The starting design is a 77-residue minibinder directed against a short-chain dehydrogenase from Actinomycetes. Everything said here about structure and binding is calculated, with no measurement behind it.

The target sequence: MEGFQRLFDVNVRAPFFLTAALLPGMAARGRGSVVNVSTSATTFAIGGGAAYAATKAALESLTRTWAVEFRGTGVRVNAIAPGATVTEGTQALAPDVVDEVGRTSPLGRTASAREIAEAIVFLASPRASYVHGELLFADGGRTIG

The starting binder sequence: LDRLAINMPPPLGDGPGARMQEEFQASIVKEVLEEIAEADLSPEEKREIMEDILDTLPFSPRVIRRLRRTRERVLAQ

Computed backbone of the complex, before any changes:
Amino acid sequence: MEGFQRLFDVNVRAPFFLTAALLPGMAARGRGSVVNVSTSATTFAIGGGAAYAATKAALESLTRTWAVEFRGTGVRVNAIAPGATVTEGTQALAPDVVDEVGRTSPLGRTASAREIAEAIVFLASPRASYVHGELLFADGGRTIG
Amino acid sequence: LDRLAINMPPPLGDGPGARMQEEFQASIVKEVLEEIAEADLSPEEKREIMEDILDTLPFSPRVIRRLRRTRERVLAQ
């Protein structure tokens, strides 16, 4: 119970309150972008399956709800779900897990941290001006295959 | 590129996954800062966007200091 409450607090409550604190300033400017980053597939593989899935679903639902609530503000909100991504931390702590998740994805490889960052910046950029309330899977097709 | 808020859940609990999650997230943010530094924006716009990102991140003090040093390095370029 304590672990589930903490997972919920971290993945759902904290983003909700941080967005609420930032939204008035963005809305006053008439523009802004919120990107919610879901927990990575590698973190899911290491622990907390059911609790992780529930928290991910809640964040995705909040993204859609905020998209409706942001009507008329000029502020966009979207989410990204990263796949297996090679970073110094994942290579130090769980290199086999990261490689396995990447290898079994349809693209057959891991992502770099830069590839995930490029997706985040795209969602924040004018190139994504009509993308609102969306969950972008940057996971090499893993959720499909 | 508009003012950007990134919500990244802090590391969970007390296992190896928590440390890995924080380092994974910090690595992503580092690359976001570098990509913003390369964007076709004024230096003032780049700084404002980077400050918004770093002010909202729930990382440990050590990780936040590391990311702030990255910001200064990429803005100096």

A short strand near the binder's N terminus pairs, backbone to backbone, with target Ser33, Val35 and Val37. A proline-rich loop then passes target Val10 and Asn11, and the binder's first helix lies along the target helix running from Ala113 to Ala124. Each design below is made from, and compared with, the best so far, called the template.

The first design combines I6A, P9N, P10N and E23H. The predicted effect is strongly negative, and no reliable pose emerges. In the template, binder Pro9 and Pro10 rest against target Val10, while Ile6 and Glu23 only graze the target. Replacing both prolines may loosen the loop, though the mutations cannot be judged separately.

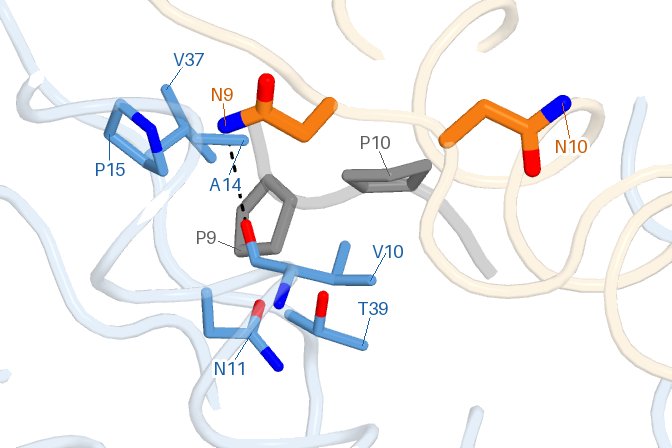
P9N and P10N near target Val10, Asn11 and Pro15, with old side chains gray, new ones orange and target residues blue. Only one of the repeated predictions is pictured each time, with dashes for its possible hydrogen bonds; only those that persist from model to model count as bonds in the text.

L1M, L4I, I28V and E34K together are computed to be unfavorable. Binder Met1 lacks the leucine's contact with target Ala124 and Ser125, and Ile4 keeps Ala124 but loses Ser33 and Val35. Binder Val28 retains its partners and adds target Ala117, while position 34 contributes little before or after. Thinner packing at the N terminus is one possible cause.

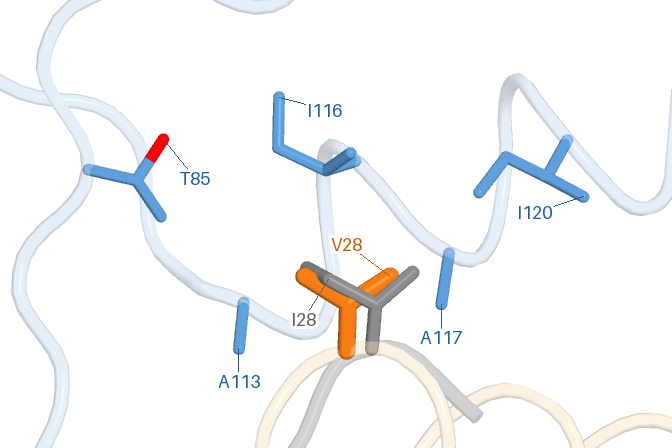
I28V beside target Ala113, Ile116 and Ala117.

With D2E, the prediction is essentially unchanged. The longer acid trades a salt bridge with target Arg31 for one with Arg76, and its backbone hydrogen-bonds to target Ala124. The exchange appears to be an even one.

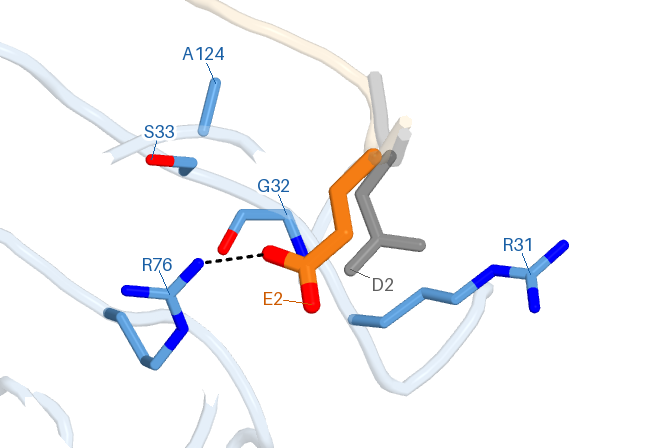
D2E among target Arg31, Arg76 and Ala124.

For L4V, P10S, I28S and E34D, the predicted effect is strongly negative, with no dependable placement of the binder. The template's Leu4, Pro10 and Ile28 cover nonpolar target residues, including Val35, Val10 and Ile116 respectively. Smaller or more polar replacements plausibly weaken the strand, loop and helix at once.

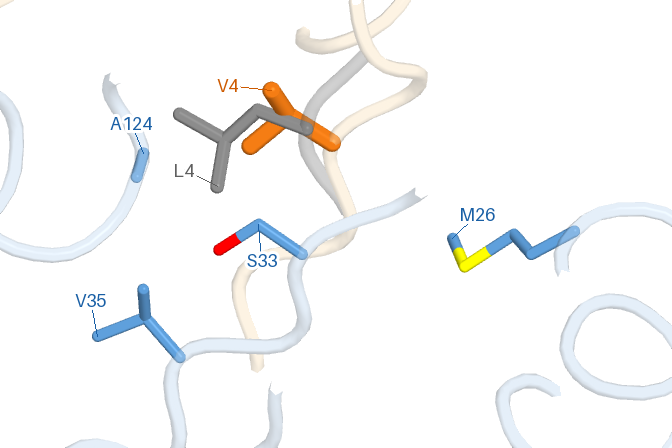
L4V near target Ser33, Val35 and Ala124.

The set D2G, L4A, M20K and E31Q is computed to be highly unfavorable, and its pose is uncertain. It removes the acids that pair with target Arg31 and Arg114, shortens binder Leu4, and puts a charge where binder Met20 lay against target Ile46 and Leu93. Any of these could contribute.

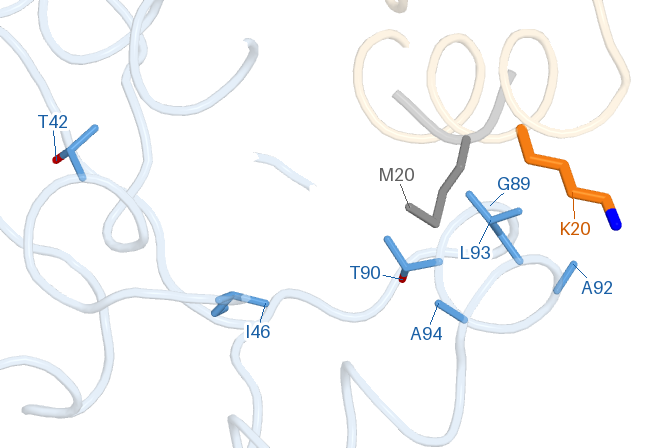
M20K near target Ile46, Thr90 and Leu93.

Q21T is neutral in the prediction. Glutamine and threonine both just brush target Thr43, so there is little at this position to lose.

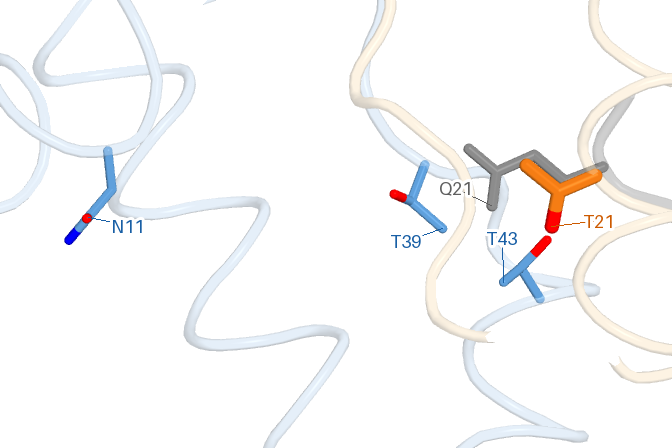
Q21T beside target Thr39 and Thr43.

Next comes E35R, whose predicted effect is positive. Binder Glu35 formed a salt bridge with target Arg114 but sat close to the like charge of target Glu118. Arginine reverses the arrangement, pairing with Glu118 and lying near Arg114, while still packing against both and against Val121. Binder Glu31 and Glu38 already serve Arg114, so a partner for Glu118 is probably worth more than another acid. This design becomes the template.

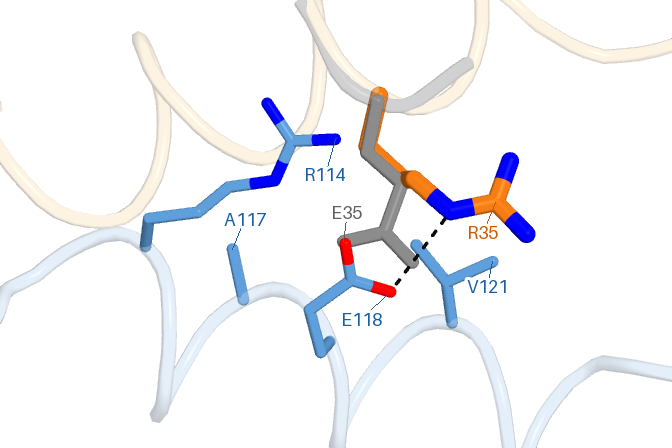
E35R among target Arg114, Glu118 and Val121.

P10S, now on its own, is computed to be unfavorable. In this template the proline lies on target Pro15; serine instead touches target Val10 and makes a backbone hydrogen bond to Asn11. The binder's second helix also loses its contacts with target Leu22, suggesting that the cost may extend beyond the loop.

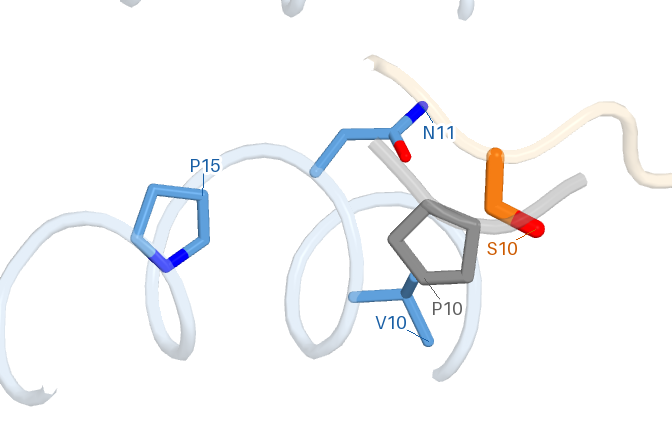
P10S near target Val10, Asn11 and Pro15.

Combining L4P, S27N, R35Y and D52N has a large negative predicted effect. Binder Tyr35 hydrogen-bonds to target Arg127 but gives up the salt bridge with Glu118. Binder Pro4, a poor residue for a strand, loses target Ser33 and Val35, and Asn52 leaves target Leu22, while Asn27 stays on target Thr87. The strand and the lost ion pair are both reasonable suspects.

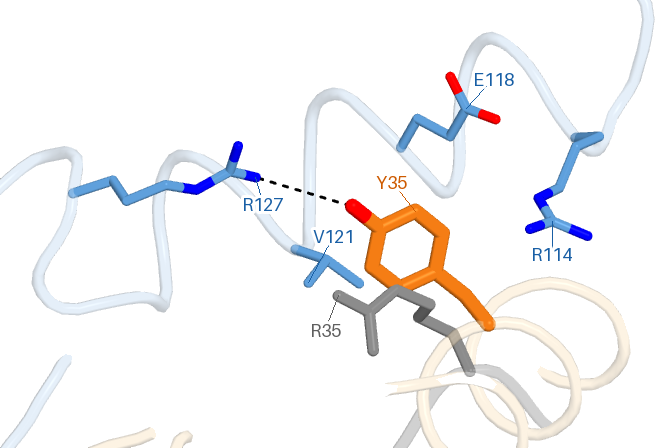
R35Y among target Arg114, Glu118 and Arg127.

R3D, L4I, E23R and E31Q leave the prediction about level. Binder Asp3 turns a repulsion with target Arg29 into a salt bridge. Meanwhile binder Gln31 still packs against target Arg114 without the ion pair, Ile4 again keeps only target Ala124, and position 23 stays peripheral. Gains and losses may cancel, and the template stands.

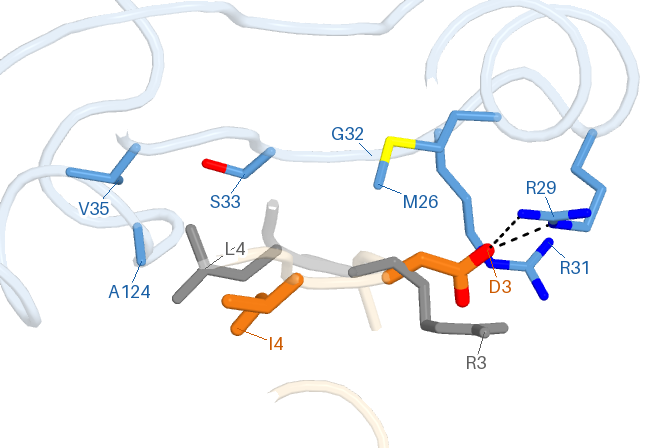
R3D and L4I near target Arg29, Ser33 and Ala124.

The predicted effect of E31D is negative. Aspartate still touches target Ala113 and Arg114, but the salt bridge disappears, as do distant contacts with target Pro15 and Leu22. Glutamine also lacked that bridge in a design that held level, so the shorter reach may matter more than the ion pair itself.

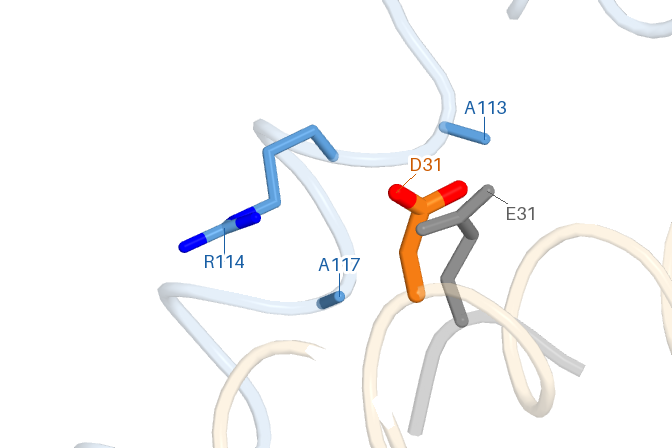
E31D beside target Ala113 and Arg114.

L1S, A5I, Q21M and F24I are together computed to be favorable. Binder Ala5 offered only backbone hydrogen bonds; isoleucine keeps them and packs against target Thr19, Leu22, Met26 and Val34. A β-branched, nonpolar residue suits both a strand and this greasy patch.

Elsewhere, binder Ile24 keeps target Thr85 and exchanges Ser40 and Pro82 for Thr90, Ser1 loses the leucine's contacts, and Met21 only skims target Tyr52. The pose shifts, and binder Asp2 leaves its salt bridges for target Leu22 and Met26. Ile5 is an attractive explanation, but no design isolates it. All four mutations pass into the template.

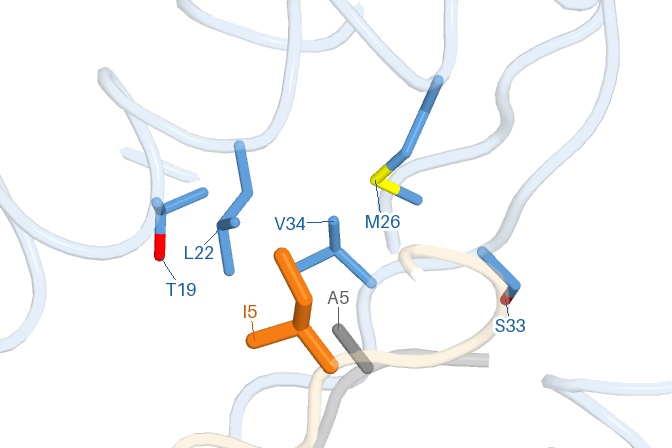
A5I against target Thr19, Leu22, Met26 and Val34.

N7A makes no appreciable predicted difference. Alanine gives up the asparagine's hydrogen bonds to target Thr19 and Asn36 and its packing on Pro15 and Leu59, yet the backbone still pairs with target Val35 and Val37. The main chain seems to do the essential work here.

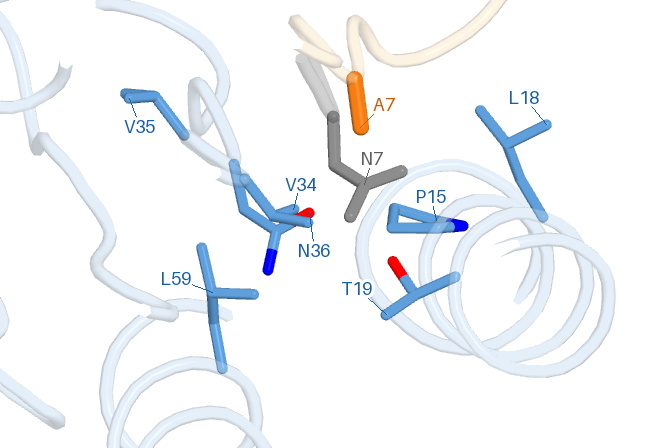
N7A near target Pro15, Thr19 and Asn36.

For E31Y, the computed effect is neutral. Tyrosine lies against target Ala113 and Arg114 with no salt bridge. Taken with the glutamine and aspartate designs, this suggests that the position benefits from a side chain long enough to cover that surface, charged or not.

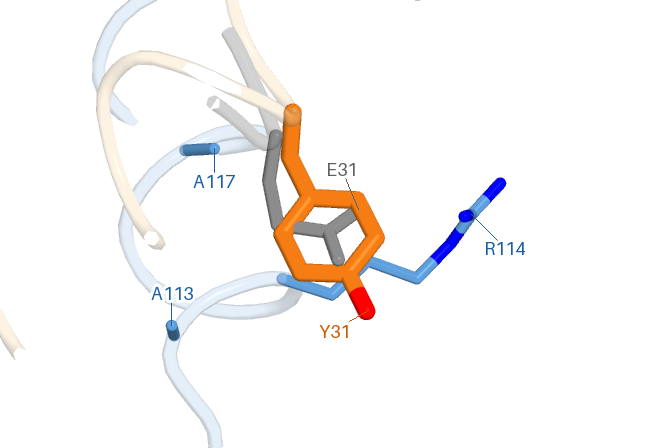
E31Y beside target Ala113, Arg114 and Ala117.

Q25W leaves predicted binding much as it was. The glutamine hardly reached target Tyr52 and Lys56, whereas tryptophan packs against target Val37. Small losses elsewhere, such as binder Asn7's packing on target Asn36, may offset the new contact.

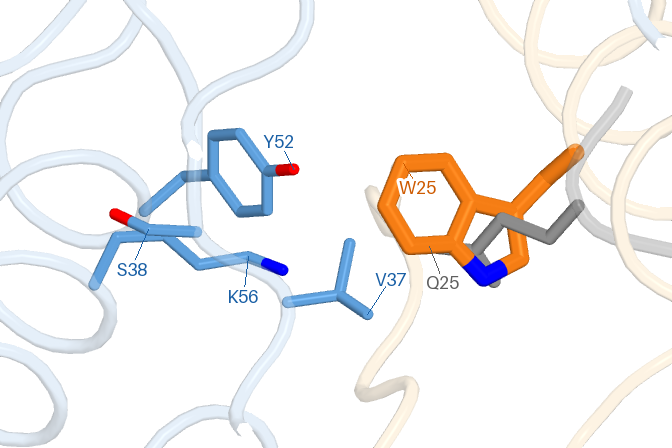
Q25W near target Val37, Tyr52 and Lys56.

With P10K, the predicted effect is negligible. Lysine loses the proline's contact with target Val10 but keeps the backbone hydrogen bond to Asn11, and binder Pro9 gains one to target Tyr52. Serine was costly in the earlier template, so tolerance here may depend on the pose or the replacement; the contacts do not settle which.

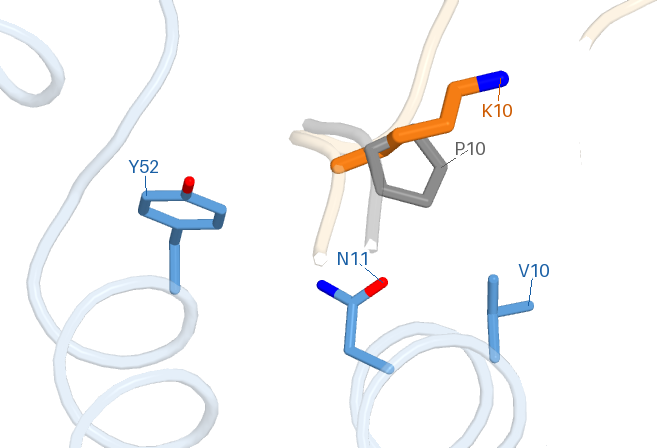
P10K near target Val10, Asn11 and Tyr52.

V32A is computed to be neutral. Valine packed against target Ala117, Ile120 and Val121, and alanine makes only glancing contact there. Binder Ile28 picks up target Ala117, which may compensate.

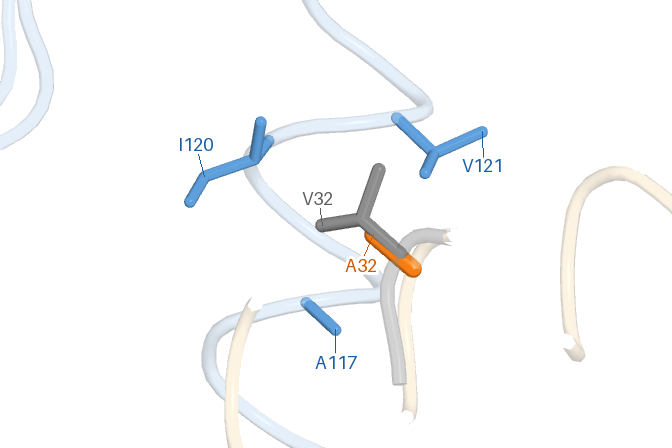
V32A facing target Ala117, Ile120 and Val121.

R3A, S27R, I28P and E31D together have a strongly negative predicted effect, and the binder finds no trustworthy pose. Proline replaces the isoleucine that sat on target Ala113 and Ile116 and probably disrupts the helix. The design also enlarges the residue facing target Thr87, trims the arginine near target Arg31 and repeats the E31D mutation, so the cause remains unassigned.

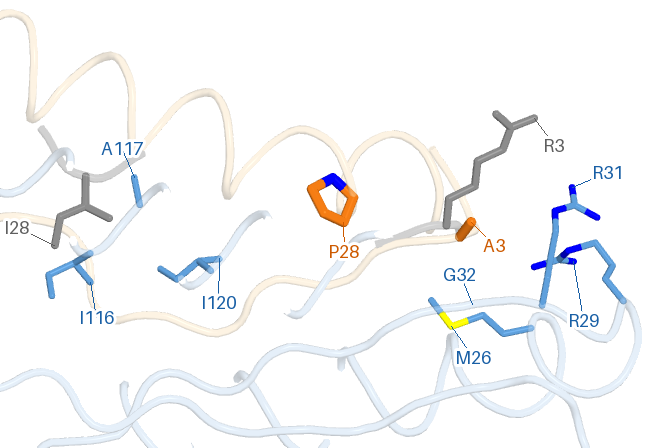
R3A and I28P with target Arg31, Ile116 and Ala117.

The best design overall carries L1S, A5I, Q21M, F24I and E35R. It is computed to be far more favorable than the start, and its interface is predicted with confidence.

Its sequence: SDRLIINMPPPLGDGPGARMMEEIQASIVKEVLERIAEADLSPEEKREIMEDILDTLPFSPRVIRRLRRTRERVLAQ

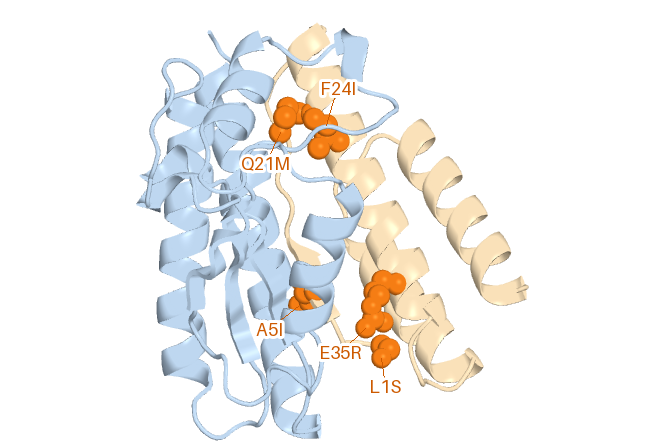
The final complex, with the target pale blue, the binder pale orange and side chains that differ from the start as orange spheres.

For this target, the predictions favor a binder strand whose positions 3, 5 and 7 pair through the backbone with target Ser33, Val35 and Val37. In the best design, leucine at 4 meets target Ala124 and isoleucine at 5 fills the patch around target Leu22 and Met26. Along the binder helix, the favored pattern is nonpolar residues at 20, 24 and 28, facing target Leu93, Thr85 and Ile116, although the evidence comes from combined mutations. A long side chain at 31 suits target Arg114, and arginine at 35, paired with target Glu118, is the clearest individual predicted gain.

The side chains at binder positions 2, 7, 21, 25 and 32 each tolerate the single substitution tried. The predictions argue against aspartate at 31 and, at least in the earlier pose, serine at 10. Less directly, they discourage proline within the strand or helix, a charge at 20, and shrinking several nonpolar contact residues at once.